# Designing a minibinder for a bacterial nuclear transport factor 2 family protein

The target is a bacterial nuclear transport factor 2 family protein.

Target sequence: MTTAPVQVLQALLANPRDLANVKSVTTPDVTYVSLSEDNPELKRYLPWTGTNTGPEAIGRAFEGIGRAWETKAFEVREVIEQGDKVAMFGSFTYRGRQSGQEITSPFSLLAKLRDGKIHYLQFLEDTFGTSGTLGRPRS

Starting binder sequence: DRLDLGRRFRIFASEMRVRGELLVFFFVPRPDAEEVAALLREELGDHADVTVEDPSPDAPRLIAFVAPTRAGERLARRLLRAARR

Predicted starting complex, target first:
Amino acid sequence: MTTAPVQVLQALLANPRDLANVKSVTTPDVTYVSLSEDNPELKRYLPWTGTNTGPEAIGRAFEGIGRAWETKAFEVREVIEQGDKVAMFGSFTYRGRQSGQEITSPFSLLAKLRDGKIHYLQFLEDTFGTSGTLGRPRS
Amino acid sequence: DRLDLGRRFRIFASEMRVRGELLVFFFVPRPDAEEVAALLREELGDHADVTVEDPSPDAPRLIAFVAPTRAGERLARRLLRAARR
């Protein structure tokens, strides 16, 4: 039984901090692009961003996200599938753990599969909005 | 209580909403997966179909279901709360 590409991506998103789960749905050489491919300014605020390789990088990114924010909602509104590619568009709501501020951001994901596993994943969001919820309430 | 899932089992539970429908995921240690799936099927009844996947022998089993109705969603929310306690 062949699992559809969207189901593979959903399984990753359902538990992205569990390395065993991530490894079960990704190739060992998976490319994970968190936001900008290379943005040193952004990396100072969000160290997990940029272009990363391997399932461990995905786990570290989502652990970093979990340290900074509580996820209040995650909604996929559109799914587009073609061959071994799946794209998702929707929104999520985060609450900054230090600031207490909430933000609802759009997101998009592009996943490319190879032999039923994710070989490439890119996640995009409204970084201006989400970065404003980081850290302590500003004084 | 037989549905005190978080006390009885080590479950990681998550959810997402896809095109208006609630998808629920339970990651369950392999020895417990069939018992948890059976409890979920009994509680959910006709409100949802429960699937059990085995993504790899080194990973927990993935139990998933879609709750397309309001009644199903209320049940799913109770089950999520029970798993997270």

All structures and binding effects described here are computed predictions, not measurements.

## Trial 1: R to V at position 17, L to Q at position 23

Q: Binder R17 pairs its backbone with target F74 and V76 and rests against E75, while binder L23 grazes target Q10. What happens when both change?

A: The variant is a poorer predicted binder, so the starting design remains the current lead. No reliable binding pose emerges, and either mutation could be responsible.

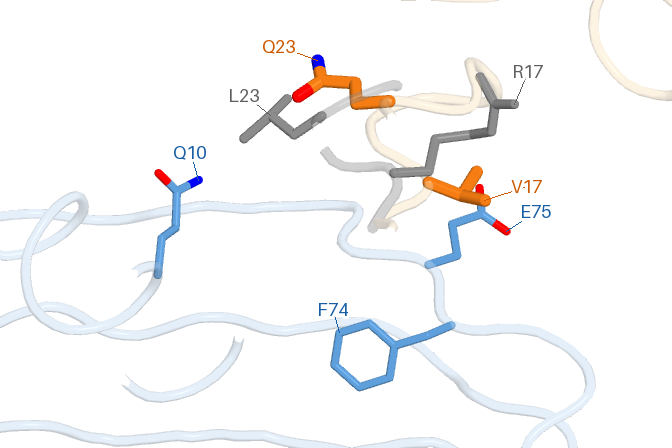
Binder positions 17 (R to V) and 23 (L to Q) appear with target Q10, F74 and E75, with old side chains gray, new ones orange and target residues blue. The close-ups each come from a single predicted structure, whose polar contacts are dashed; only those that persist from model to model count as bonds in the text.

## Trial 2: A to K at position 64

Q: A64, on the binder's third strand, makes no consistent target contact. Does a long, charged side chain matter here?

A: The mutation is predicted to be helpful and joins the current lead. K64 just reaches target Q7, a contact too faint to explain the gain.

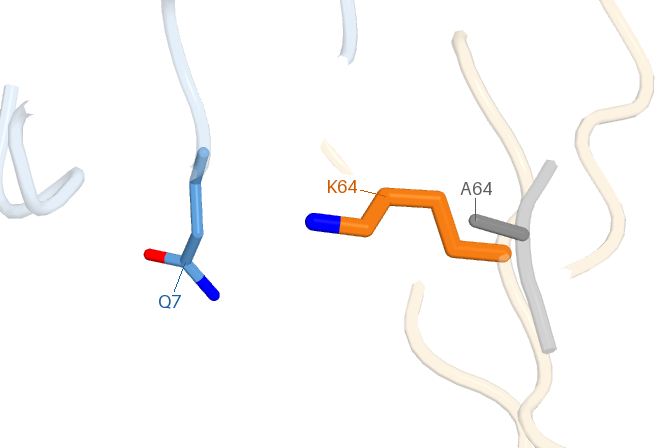
Binder position 64, A to K, appears with target Q7.

## Trial 3: F to V at position 25, E to T at position 53

Q: F25, on the binder's second strand, lies against target Q10 and A14. Binder loop residue E53 brushes target Q7. How do smaller side chains fare?

A: This is a much poorer predicted binder, with no dependable pose. Removing the ring may leave a gap against the target helix, though the two mutations cannot be separated.

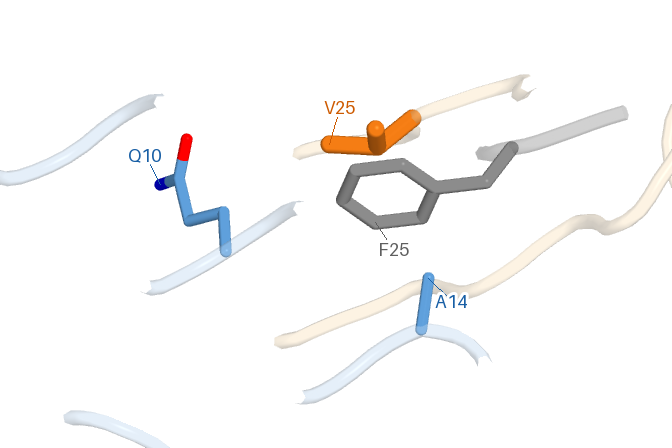
Binder position 25, F to V, appears with target Q10 and A14.

## Trial 4: E to P at position 15, V to I at position 52

Q: Neither E15, in the binder's first strand, nor V52, in a binder loop, steadily touches the target. What does replacing them do?

A: The pair is predicted to be very harmful, and the model finds no convincing complex. Proline is the likelier cause, since it lacks the backbone NH that strands use for pairing.

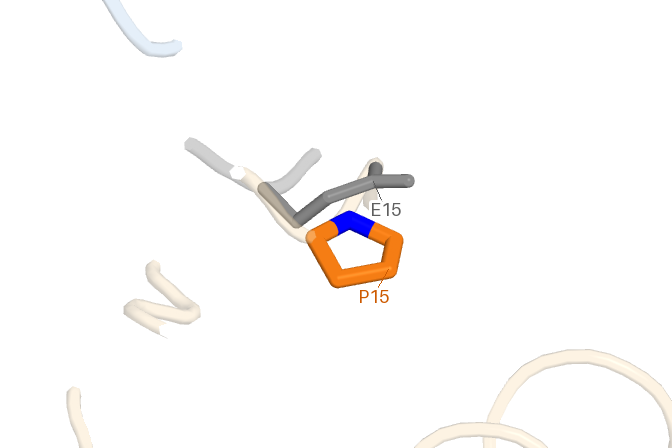
Binder position 15, E to P, is overlaid on the earlier design's pose, with no target residue near enough to draw.

## Trial 5: S to L at position 14

Q: Binder S14, in the first strand, hydrogen bonds to the backbone of target A14. What is the effect of a hydrophobic replacement?

A: It yields a far poorer predicted binder without a trustworthy pose. Leucine has no hydroxyl to make that bond, and its bulk probably crowds the target helix.

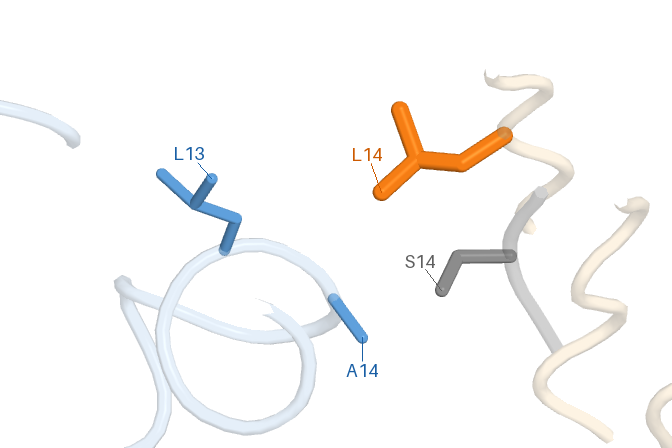
Binder position 14, S to L, appears with target L13 and A14.

## Trial 6: E to P at position 15

Q: Binder E15 has no lasting target contact. How does proline behave here with V52 unchanged?

A: Alone, it is still predicted to be very harmful, again leaving the pose uncertain. It probably distorts the strand that presents binder S14, M16 and R17 to the target.

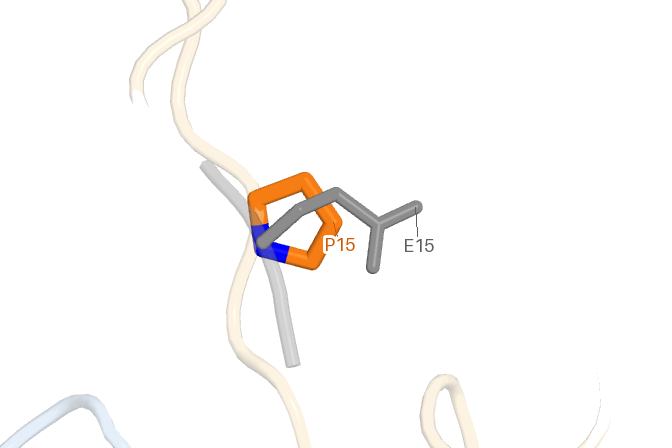
Binder position 15, E to P, appears with no target residue near enough to draw.

## Trial 7: F to N at position 12, F to L at position 27

Q: On the binder's first strand, F12 leans on target N15. On its second, F27 covers target A14, N15 and N21. What follows from replacing both rings?

A: The result is a much poorer predicted binder. Binder N12 hydrogen bonds to target N15 and D18, and new bonds form elsewhere to Q7 and Q10. However, binder L27 loses target N15, and binder M16 loses target Q10. The added polar bonds apparently cannot repay the lost packing.

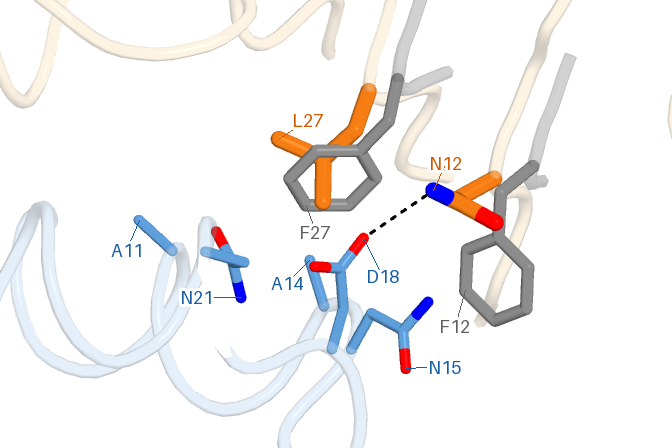
Binder positions 12 (F to N) and 27 (F to L) appear with target A11, A14, N15, D18 and N21.

## Trial 8: F to Y at position 27, P to L at position 55

Q: Binder F27 sits on target A14, N15 and N21, and binder loop residue P55 meets target S24. How does this combination compare?

A: It is predicted to be harmless but no real improvement, so the current lead stands. Binder Y27 keeps the packing and hydrogen bonds to the backbone of target A11, while binder L55 settles against target V25. Binder M16 gains target A14, but binder R17 stops packing against target E75. These shifts may cancel.

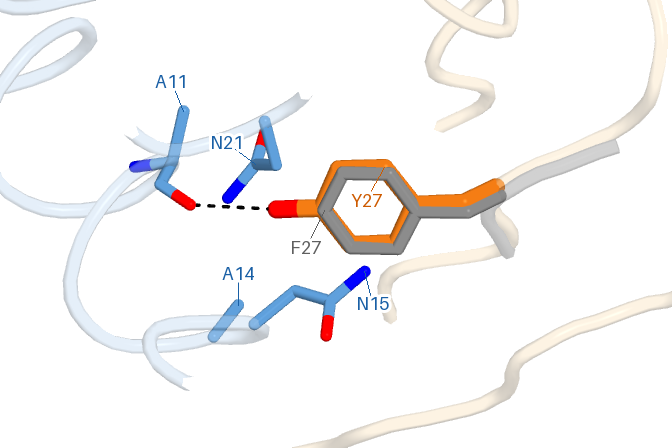
Binder position 27, F to Y, appears with target A11, A14, N15 and N21.

## Trial 9: S to L at position 14, R to Y at position 19

Q: Binder S14 bonds to the backbone of target A14. Binder loop residue R19 pairs with target V76, rests on V79 and bonds to its backbone. What do these mutations do together?

A: They are predicted to be very harmful, and no credible pose is found. L14 does similar damage alone, so this says little about Y19.

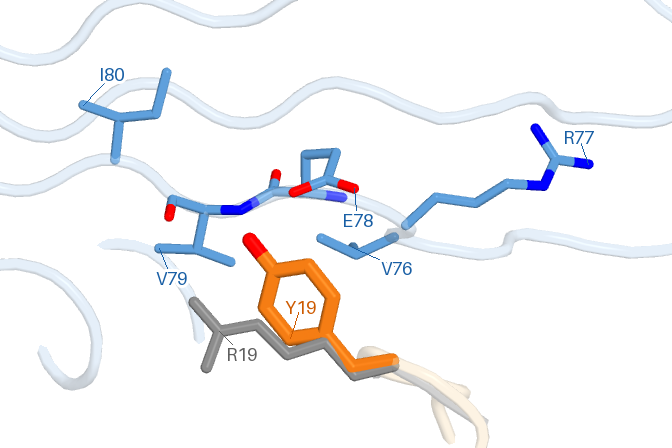
Binder position 19, R to Y, is overlaid on the earlier design's pose beside target V76, R77, E78, V79 and I80.

## Trial 10: F to Y at position 27

Q: Binder F27 contacts target A14, N15 and N21. What does an added hydroxyl do with P55 unchanged?

A: It makes a poorer predicted binder. Y27 now packs against only target N15, suggesting that the hydroxyl displaces the ring. In trial 8, binder L55 may have offset this cost.

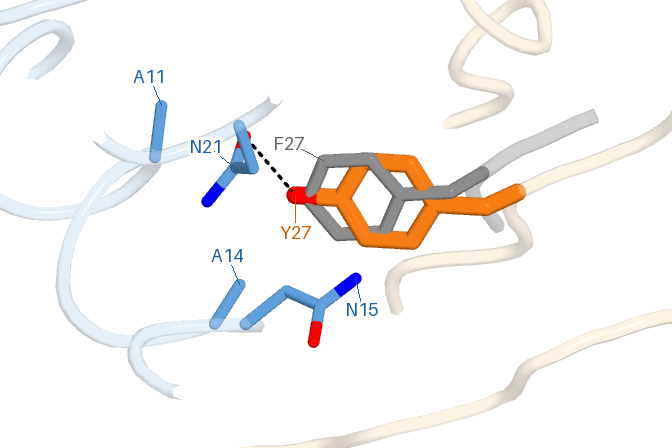
Binder position 27, F to Y, appears with target A11, A14, N15 and N21.

## Trial 11: F to W at position 27

Q: How does a larger ring suit the patch of target A14, N15 and N21 beneath binder F27?

A: Tryptophan is predicted to be very harmful, and the binder's placement becomes uncertain. The double ring may be too bulky to sit comfortably there.

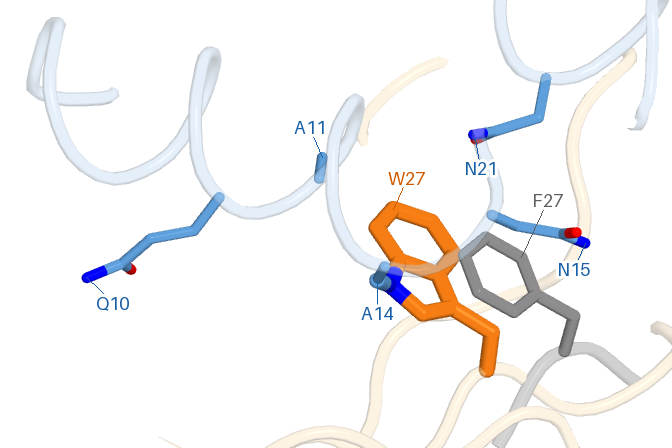
Binder position 27, F to W, appears with target Q10, A11, A14, N15 and N21.

## Trial 12: R to M at position 17, F to H at position 27

Q: Binder R17 lies against target E75 and pairs with V76, while binder F27 spans target A14, N15 and N21. What comes of an uncharged chain and a polar ring?

A: The variant is a poorer predicted binder. M17 keeps those contacts, though without a positive charge beside target E75. H27 stays on target A14 and hydrogen bonds to N21 but leaves N15, and binder M16 loses target Q10. Either lost charge or thinner packing could be the cause.

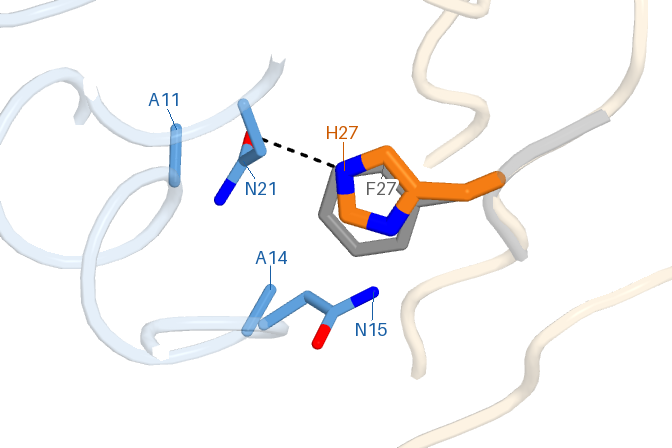
Binder position 27, F to H, appears with target A11, A14, N15 and N21.

## Trial 13: E to V at position 53, A to F at position 59

Q: In the binder's loops, E53 skims target Q7, and A59 skims target A20 and S24. How do more hydrophobic residues perform?

A: Together they are predicted to be harmful. Binder F59 packs against target A20, N21 and S24, and binder V53 grazes target T3. Binder M16 again loses target Q10, so the added contact at the rim may come at the center's expense.

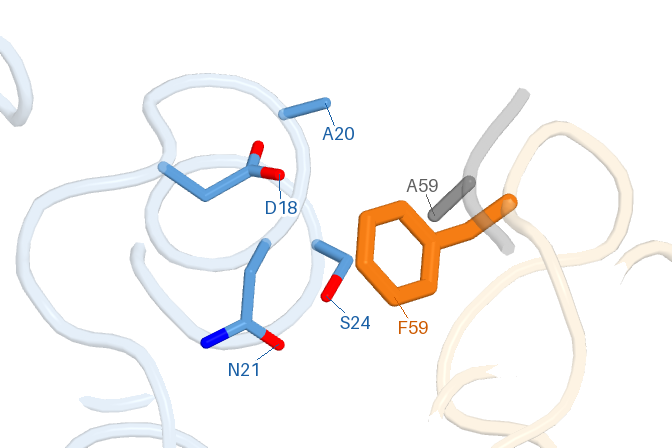
Binder position 59, A to F, appears with target D18, A20, N21 and S24.

## Trial 14: P to G at position 55

Q: Binder P55 rests against target S24. What happens when this rigid loop residue becomes a flexible one?

A: The design is a better predicted binder and becomes the current lead. G55 has no consistent target contact, so contacts do not explain the gain. A freer loop may let the binder's sheet settle more easily.

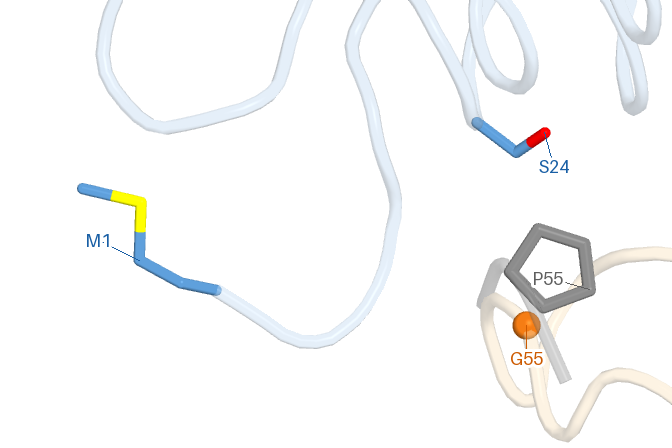
Binder position 55, P to G, appears with target M1 and S24.

## Trial 15: A to G at position 13, R to Y at position 19

Q: Binder A13, in the first strand, has no steady target contact. In the current lead, binder R19 only pairs its backbone with target V76. What does changing both do?

A: The pair is predicted to be helpful, and both mutations enter the current lead. Binder Y19 keeps the pairing, lies along target R77, E78 and V79, and hydrogen bonds to the V79 backbone. G13 still makes no steady contact. The ring's broad coverage is a plausible reason, although G13 may contribute.

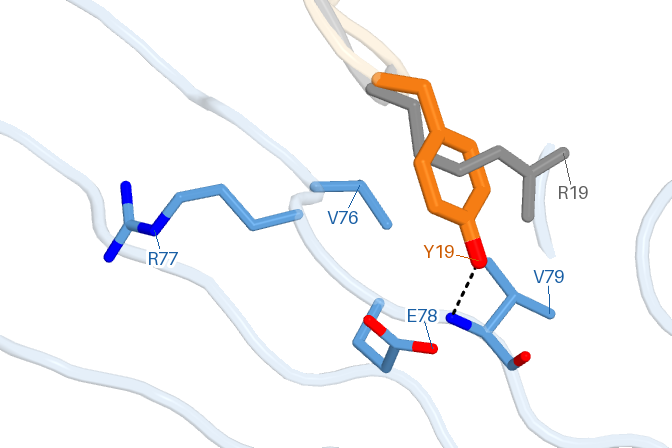
Binder position 19, R to Y, appears with target V76, R77, E78 and V79.

## Trial 16: Y to R at position 19, F to W at position 27

Q: Binder Y19 runs along target V76 through V79, and binder F27 covers target A14, N15 and N21. How do arginine and tryptophan fare in their places?

A: They give a far poorer predicted binder. R19 keeps the V76 pairing and forms a salt bridge with target E78, but loses tyrosine's packing and its V79 bond. W27 retains the contacts of F27, and binder M16 gains target A14. Since W27 is also predicted to be very harmful alone, the cost of losing Y19 remains unclear.

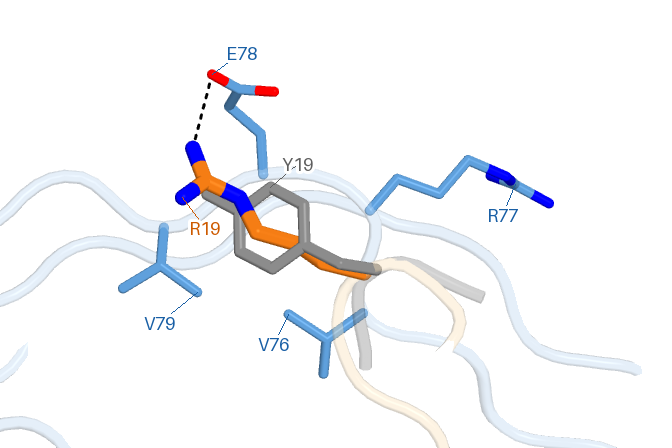
Binder position 19, Y to R, appears with target V76, R77, E78 and V79.

## The final design and what the target favors

The best design comes from trial 15 and is a far better predicted binder than the start, with a confidently modelled interface. It carries A to G at position 13, R to Y at position 19, P to G at position 55 and A to K at position 64.

Final sequence: DRLDLGRRFRIFGSEMRVYGELLVFFFVPRPDAEEVAALLREELGDHADVTVEDGSPDAPRLIKFVAPTRAGERLARRLLRAARR

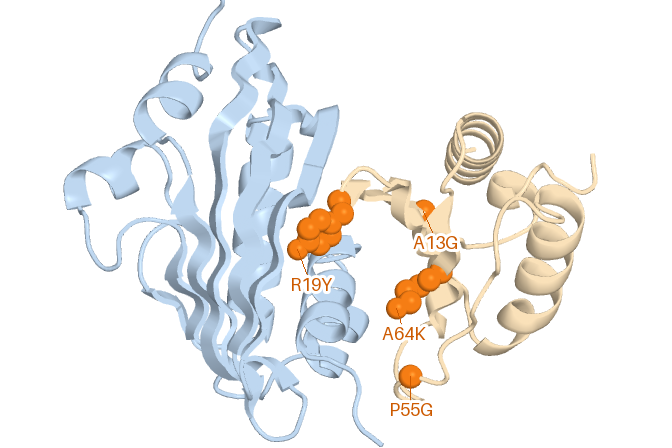
The whole final complex shows the target in pale blue, the binder in pale orange and side chains that differ from the start as orange spheres.

The predictions favor a binder that grips two neighboring surfaces. Along the target strand from F74 to V79, binder R17 and Y19 pair through their backbones, binder V18 packs against V76, and the tyrosine ring covers R77 through V79.

Around the target helix from Q10 to A14 and the residues just beyond it, the predictions favor a small hydrogen-bonding serine at binder position 14 and hydrophobic packing from binder F12, M16, F25 and F27. Phenylalanine at 27 is the best supported, as no variant replacing it improves predicted binding. At the binder's margins, glycine at 55 and lysine at 64 are favored despite little direct contact.

The predictions argue against proline at binder position 15, leucine at 14, and tryptophan or an unaccompanied tyrosine at 27. They also caution against trading central packing for extra polar bonds or rim contacts.